Client: The target is the RCK C-terminal domain of BPP1579, an uncharacterized transporter from Bordetella parapertussis.

Its sequence: VPDARALNIPLDQAEILVTNKEVTGRPLKTFRGSELAGQIQLQRVERSGVPLPIGLETTLQKRDVLFVTGLQPAVSKAGEIFGV

The starting antibody Fv: VH: QVQLVQSGAEVKKPGASVKVSCKASGYTFSFTKIHWVRQAPGQGLEWMGYINLGDGFKKYNEKFRGKATMTSDTSASTAYMELSSLRSDDTAVYYCARAKNPESAFGYWGQGTTVTVSS VL: DIVMTQSPSTLSASVGDRVTITCKASQDIYNDLAWYQQKPGKAPKLLISDATKLQSGVPSRFSGSGSGTEFTLTISSLQPDDFATYFCQQDESDQETFGQGTKLEIK

The two are predicted to dock like this:
């Protein structure tokens, strides 16, 4: 939870094109133990321009677009992990 | 630099099992996939599946489900594949391979482990 | 499963020739195709990723083209070191598949 001083800093938003096949093919629930899972909010996943329902069993594919929010360092790290 | 080093050649009788190892050195992270690919003598390449080295999540080519069991030892950065109930047609070279980030193609290959099954 | 079909299965050629190997996918794989070279007794070597991206250290006489379902590996001027077996591989899906291979032999 950000402290009160961090609440005056706008959260970053990013669209991440999934290009890293190291993280594809497995359900989103398998990422819950990672440090990133508590630091970003996944708002939407689009596949071929169409929103996908977000569930713990949702499996990412190459070329999915992730819409994420969080503090700038976490959003930047998510881009490094999932895409370019 | 990244290297994949596999265990040595094995000669086995039908009905036995064998466990091949693949030690990854250099950069790895918790979602690194180690793929297994077999090549029977004079034949093409056949993908067997992968294991995520960090947490053991795995997927099999259904052709090899029941024949192959993939495991990992995260602290040793090592993937394993056990082949059970060996038959002569399991004779092959078994490779481990890893994608080159951000490219998904297999840029890193182990040297191969020859498994020979003969009576 | 996505089936990858290479042609020809065997190709005889002379040093200096331009050679072309074709790989066809049973469904759209976008540009998710790799080409490998393999010499006897050795692991495959990645030549080209993403259909057209030449890997570091691979001679510029190698090139790849295509997208969707049909892909081509071209060697513009064949050298003695190029006689080997070549494989394509799709990596669009989480189920990797290889073509059956093309053996490039000296004529």
């Amino acid at each position: 939870v950000p402290d009160a001083r961090a609440l005056n800093i706008p959260l970053d938003q990013a669209e991440i094109l999934v290009t890293n096949k190291e993280v594809t093919g497995r359900p989103l629930k398998t990422f819950r133990g990672s440090e990133l899972a508590g630091q970003i909010q996944l708002q939407r996943v689009e596949r071929s321009g169409v929103p996908l329902p977000i569930g713990l069993e949702t499996t990412l594919q190459k070329r999915d677009v992730l819409f994420v929010t969080g503090l700038q360092p976490a959003v930047s790290k998510a881009g490094e992990i999932f895409g370019v | 630099q990244v290297q994949l080093v596999q265990s040595g050649a094995e000669v086995k009788k039908p009905g036995a099992s064998v466990k091949v190892s693949c030690k990854a050195s250099g950069y790895t992270f918790s979602f690194t996939k180690i793929h297994w690919v077999r090549q029977a003598p004079g034949q093409g390449l056949e993908w067997m599946g992968y294991i995520n080295l960090g947490d053991g999540f795995k997927k099999y080519n259904e052709k090899f489900r029941g024949k192959a069991t993939m495991t990992s030892d995260t602290s040793a950065s090592t993937a394993y594949m056990e082949l059970s109930s060996l038959r002569s047609d399991d004779t092959a070279v078994y490779y481990c391979a890893r994608a080159k980030n951000p490219e998904s193609a297999f840029g890193y290959w182990g040297q191969g482990t020859t498994v020979t099954v003969s009576s | 499963d996505i089936v990858m079909t290479q042609s020809p299965s065997t190709l005889s050629a002379s040093v200096g020739d331009r050679v072309t190997i074709t790989c066809k996918a049973s469904q759209d794989i976008y540009n998710d195709l790799a080409w490998y070279q393999q010499k006897p007794g050795k692991a495959p070597k990645l030549l080209i990723s993403d259909a057209t991206k030449l890997q570091s250290g691979v001679p510029s006489r190698f090139s790849g083209s295509g997208s969707g379902t049909e892909f081509t590996l071209t060697i513009s001027s064949l050298q003695p070191d190029d006689f080997a077996t070549y494989f394509c591989q799709q990596d669009e899906s989480d189920q990797e598949t290889f073509g059956q291979g093309t053996k490039l032999e000296i004529k």

Where is the site?

Consultant: Mainly on the target loop from N20 to P27, with helical T30, F31, E80 and I81, plus K62 and R63. Numbering is sequential along each chain. All structures and binding effects here are computed rather than measured.

Client: With the start as our reference, is the heavy-chain F57Y and N101P design stronger or weaker?

Consultant: Neither, it is predicted to be about on par. In CDR-H2, tyrosine covers target R26, P27 and T30 as phenylalanine does, while position 101 in CDR-H3 makes no lasting contact either way.

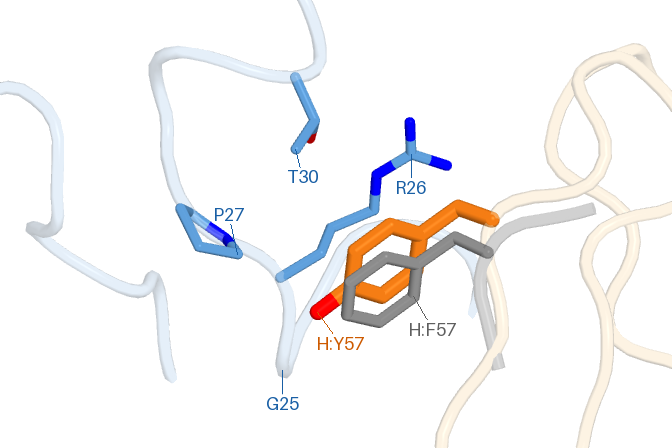
Heavy-chain F57Y, with the old side chain gray, the new one orange, and target R26, P27 and T30 blue. The close-ups each come from a single predicted structure, whose polar contacts are dashed; the text counts only contacts that most of the models share.

Client: If the binder carried heavy-chain F57Y and P102H, would binding get stronger?

Consultant: No, predicted binding stays about the same. Y57 keeps the ring's contacts. Where P102 only grazes the target, histidine hydrogen-bonds to the V84 backbone, but heavy-chain F31 and N52 lose contacts with target R26.

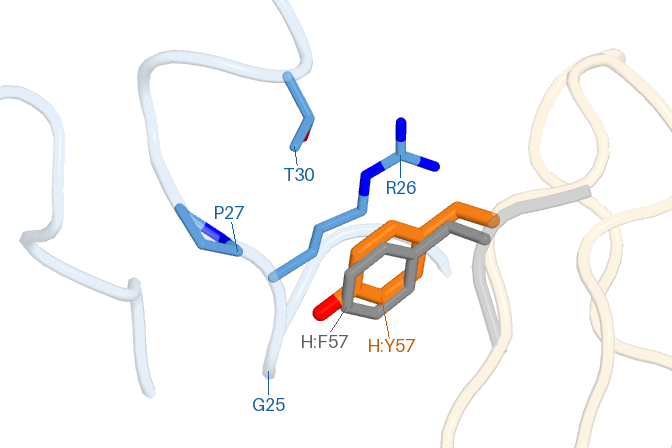
Heavy-chain F57Y beside target G25, R26, P27 and T30.

Client: Verdict on heavy-chain N101P with P102H?

Consultant: Neutral, as modelled. Neither new CDR-H3 residue settles against the target, so a histidine at 102 does not guarantee a hydrogen bond.

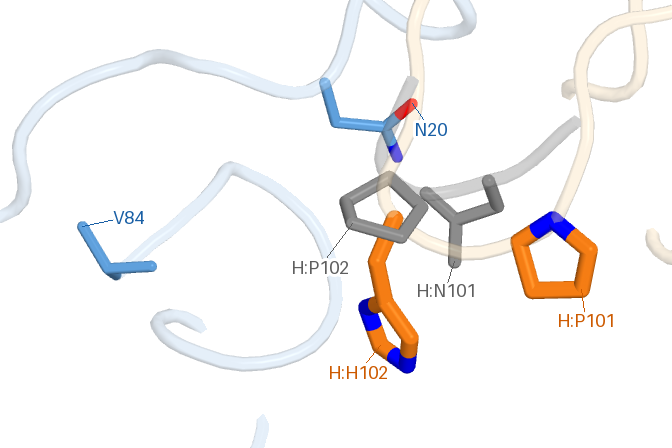
Heavy-chain P102H and N101P with target N20 and V84.

Client: Is light-chain E92Y with S93D stronger or weaker than the reference?

Consultant: About level in the prediction. In CDR-L3, either residue at 92 only skims target K21. Position 93 bonds to K21 through its own backbone, which may explain why it tolerates a different side chain.

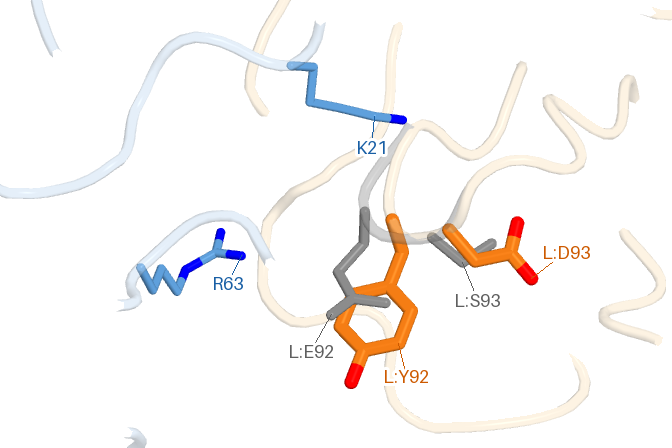
Light-chain E92Y and S93D with target K21 and R63.

Client: Would light-chain D32E and D50E strengthen binding?

Consultant: No, it is expected to stay much the same. The longer acids keep their salt bridges, both to target K62 and E32 also to R63. E32 additionally reaches target K21, while light-chain N31 loses its hydrogen bond to R63. Acid length seems to matter little here.

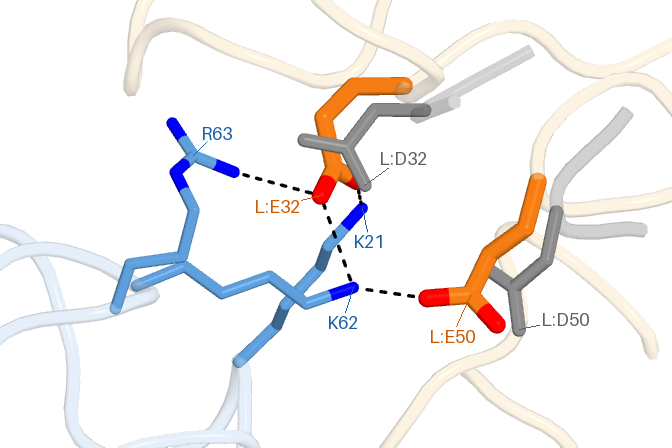
Light-chain D32E and D50E with target K21, K62 and R63.

Client: Verdict on light-chain Y30F and E96D?

Consultant: Predicted neutral. F30 rests against target R63 without needing tyrosine's hydroxyl. The shorter D96 loses the salt bridge to target K21, which suggests that this bridge is dispensable.

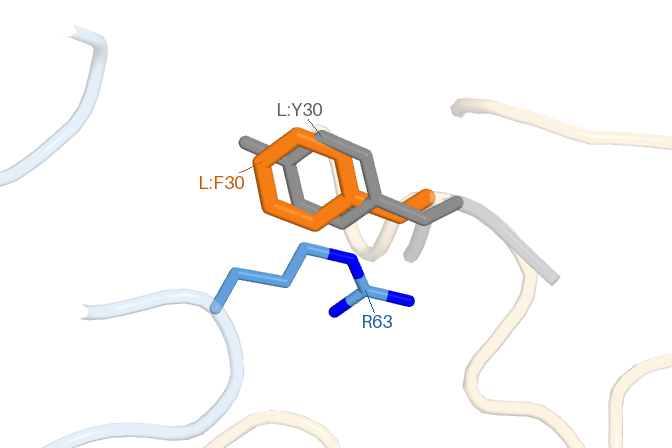
Light-chain Y30F beside target R63.

Client: Is the heavy-chain F29N and F31K design stronger or weaker?

Consultant: Far weaker, by prediction. In CDR-H1, N29 largely loses the ring's contact with target E22. Heavy-chain F31 nestles against target E22, V23, R26 and F31, whereas lysine gives that up and puts a positive charge near R26. Lost packing and repulsion probably both contribute.

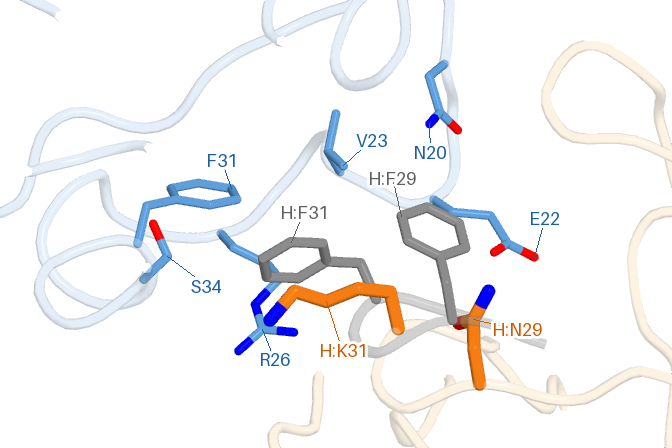
Heavy-chain F31K and F29N with target E22, V23, R26 and F31.

Client: If it carried heavy-chain K33Y, F57G and N101H plus light-chain N31Y, would binding improve?

Consultant: No, it is predicted to weaken greatly, with no reliable placement on the target. In the reference, heavy-chain K33 hydrogen-bonds to the target backbone at K21 and T24, F57 covers target R26, P27 and T30, and light-chain N31 bonds to target R63. Disturbing any of these could be responsible.

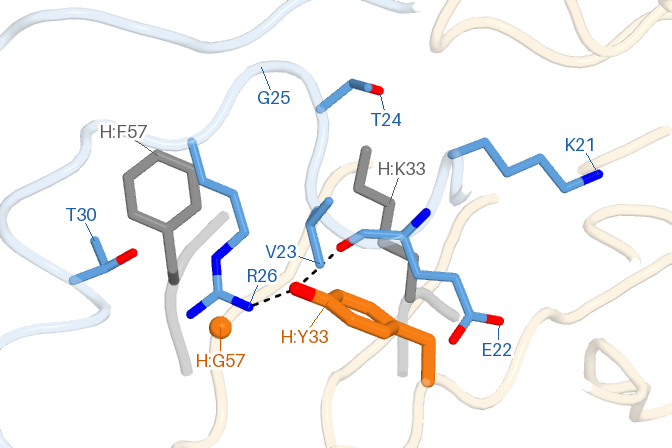
Heavy-chain K33Y and F57G with target K21, E22, T24, R26 and T30.

Client: Verdict on heavy-chain P102L with light-chain D32Y?

Consultant: Strongly detrimental in the prediction, and the bound arrangement is again uncertain. P102 has little contact to lose, while D32 pairs with target K62 and R63. Tyrosine cannot form those salt bridges, though the leucine may also do harm.

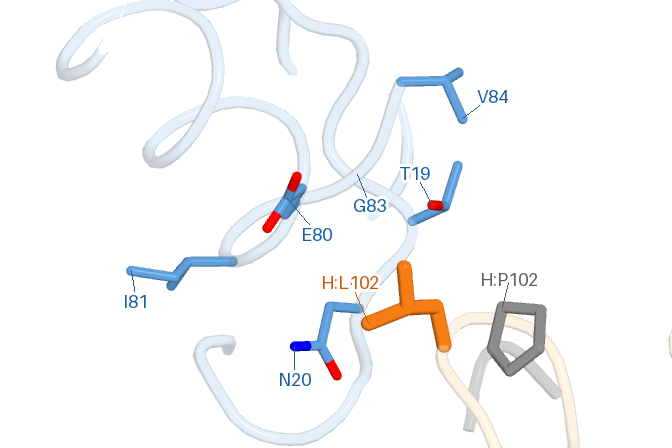
Heavy-chain P102L with target T19, N20 and V84.

Client: Is heavy-chain A99R with P102H stronger or weaker?

Consultant: Stronger, as computed, so it becomes the reference. The old CDR-H3 residues hardly reach the target. R99 now lies along target K21 and E22 and forms a salt bridge with E22, despite K21's nearby positive charge. H102 hydrogen-bonds to target N20 and, backbone to backbone, to K21. Longer polar side chains seem to suit this loop, though the gain belongs to the pair.

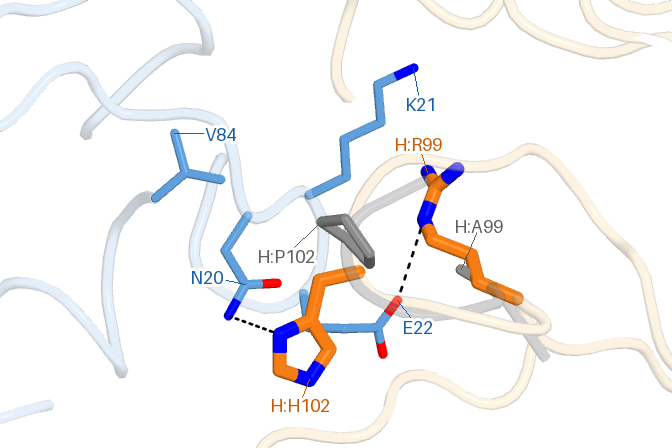
Heavy-chain P102H and A99R with target N20, K21 and E22.

Client: Would adding heavy-chain F57A and H102G strengthen binding?

Consultant: No, predicted binding weakens instead. Alanine no longer reaches target R26, P27 and T30, and glycine loses histidine's bonds to target N20 and K21. New polar contacts elsewhere apparently do not compensate.

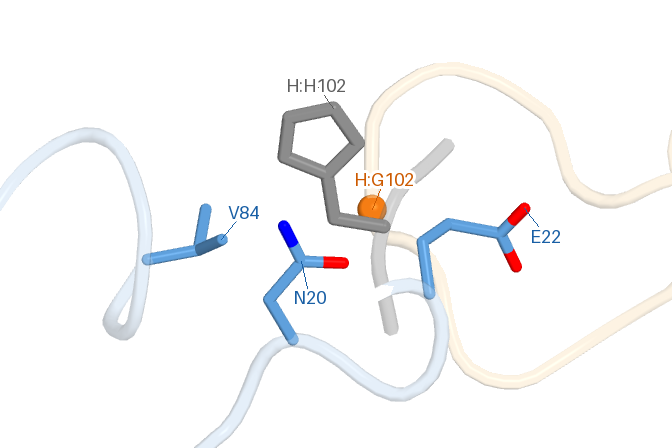
Heavy-chain H102G with target N20, E22 and V84.

Client: Verdict on light-chain N31D and D91S?

Consultant: Neutral, by prediction. D31 turns a hydrogen bond with target R63 into a salt bridge. S91 gives up a salt bridge with target K21 but keeps its backbone bond, so gain and loss may cancel.

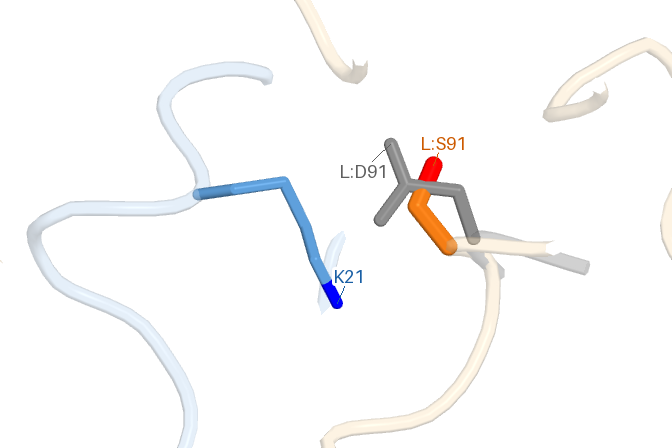
Light-chain D91S beside target K21.

Client: Is heavy-chain F31K with E103Q stronger or weaker than the reference?

Consultant: Weaker, as modelled. Q103 keeps its hydrogen bonds to target T19 and K21, though it loses packing against T19. K31 abandons target V23, R26 and F31. Both designs containing F31K suffer, which hints that this patch prefers a ring, but neither isolates the mutation.

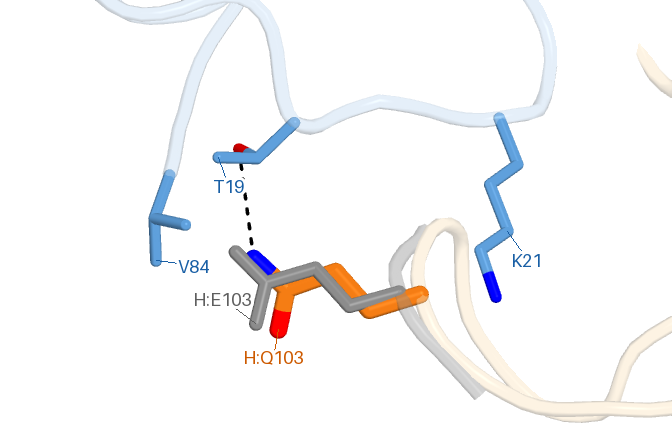
Heavy-chain E103Q with target T19, K21 and V84.

Client: With heavy-chain N52V, R99I and E103S plus light-chain Y30F, would binding get stronger?

Consultant: No, it is expected to weaken. I99 still touches target K21 and E22 but cannot form a salt bridge. S103 loses the bonds to target T19 and K21, and V52 trades a hydrogen bond with target R26 for packing. F30 stays against target R63. The combined loss of polar contacts is a plausible cause.

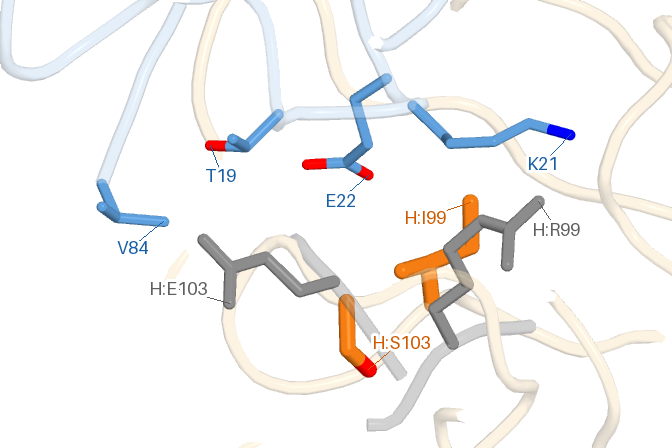
Heavy-chain R99I and E103S with target T19, K21 and E22.

Client: Verdict on heavy-chain D55Y with light-chain Y30T?

Consultant: Predicted to be highly detrimental. In CDR-H2, Y55 exchanges the salt bridge with target R26 for a hydrogen bond to the target's S34 backbone. In CDR-L1, the small threonine loses contact with target R63. Two target arginines each lose a partner, and either loss could matter.

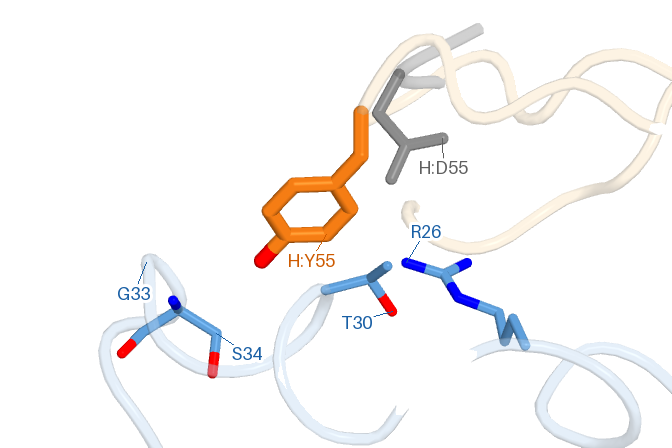
Heavy-chain D55Y with target R26, T30 and S34.

Client: Is heavy-chain N101P with light-chain E92Y stronger or weaker?

Consultant: Slightly stronger in the prediction, making it the new reference. E92 only brushes target R63, whereas Y92 and neighboring S93 bond to target K21 through their backbones. Position 101 still has no stable contact, though proline might stiffen CDR-H3. Both mutations appear in earlier neutral designs, so the small gain may depend on context.

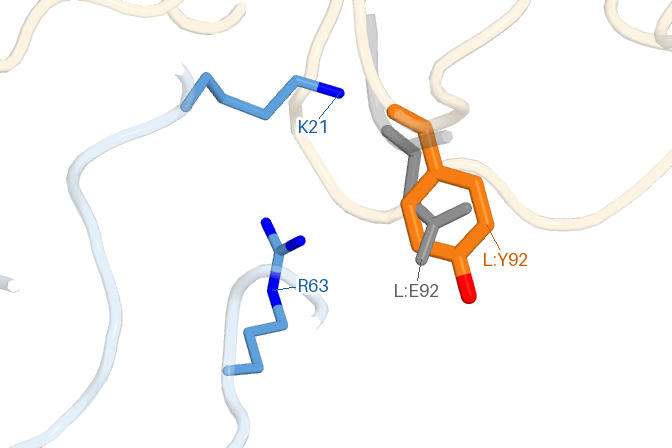
Light-chain E92Y with target K21 and R63.

Client: Would light-chain Y30R and S93D make binding stronger?

Consultant: No, modelled binding stays about the same. R30 lies against target R63 as tyrosine does, despite the like charges, perhaps because flat arginine groups can stack. D93 retains the backbone bond to target K21, while light-chain Y92 loses its own.

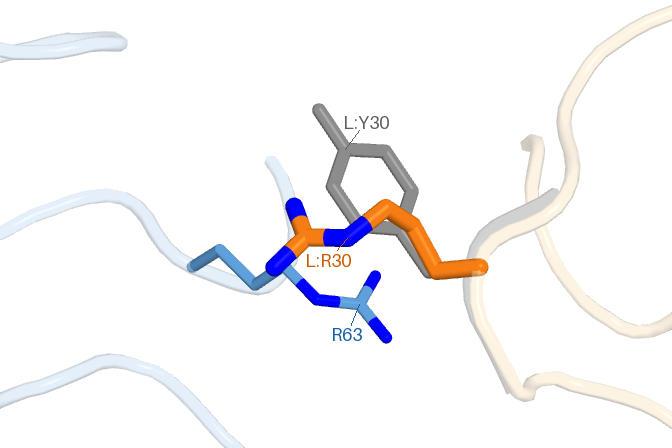
Light-chain Y30R beside target R63.

Client: Verdict on heavy-chain N52V, F57Y and K100E with light-chain Y30R?

Consultant: Beneficial, as predicted, and all four are kept. Their own contacts do not explain why. Position 52 remains marginal, 100 stays off the target, and Y57 and R30 keep their predecessors' partners. Elsewhere, light-chain D94 gains a salt bridge to target K21 and a hydrogen bond to target T24, so the effect may be indirect.

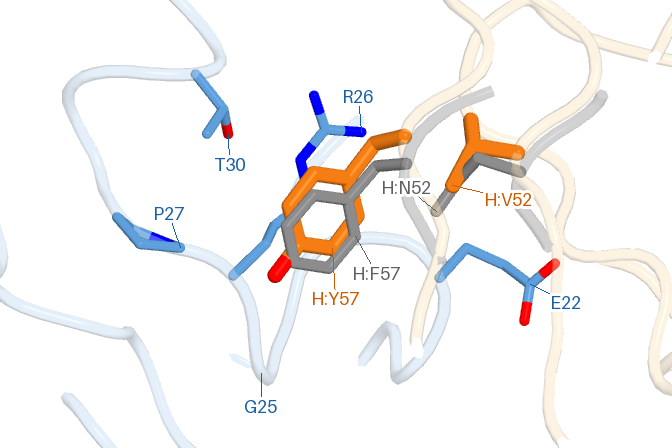
Heavy-chain F57Y and N52V with target E22, R26, P27 and T30.

Client: Which design is best overall?

Consultant: That one, with predicted binding far better than the start. It carries heavy-chain N52V, F57Y, A99R, K100E, N101P and P102H, and light-chain Y30R and E92Y.

Its sequence: VH: QVQLVQSGAEVKKPGASVKVSCKASGYTFSFTKIHWVRQAPGQGLEWMGYIVLGDGYKKYNEKFRGKATMTSDTSASTAYMELSSLRSDDTAVYYCARREPHESAFGYWGQGTTVTVSS VL: DIVMTQSPSTLSASVGDRVTITCKASQDIRNDLAWYQQKPGKAPKLLISDATKLQSGVPSRFSGSGSGTEFTLTISSLQPDDFATYFCQQDYSDQETFGQGTKLEIK

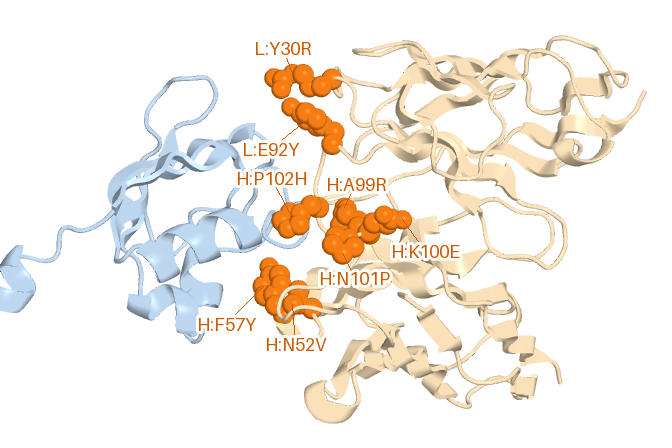
The whole final complex, with the target pale blue, the binder pale orange and side chains that differ from the start as orange spheres.

Client: What does this target want from a binder?

Consultant: On the heavy chain, the predictions favor rings at 29 and 31 against target E22, V23, F31 and I81, and phenylalanine or tyrosine at 57 over target R26, P27 and T30. They also favor lysine at 33 for the target loop's backbone, an acid at 55 for R26, and arginine at 99 together with histidine at 102 for target E22 and N20.

On the light chain, they favor acids at 32 and 50 facing target K62 and R63, and a ring or arginine at 30 against R63. Positions 91 to 93 hold target K21 through backbone bonds and tolerate some side-chain variation, with an acid at 94 alongside.

The designs predicted to bind worse all combine mutations, so the warnings are inferences. Avoid replacing the heavy-chain rings with small or charged residues, shrinking light-chain 30, or removing the charges at heavy-chain 33, 55 and 99 or light-chain 32.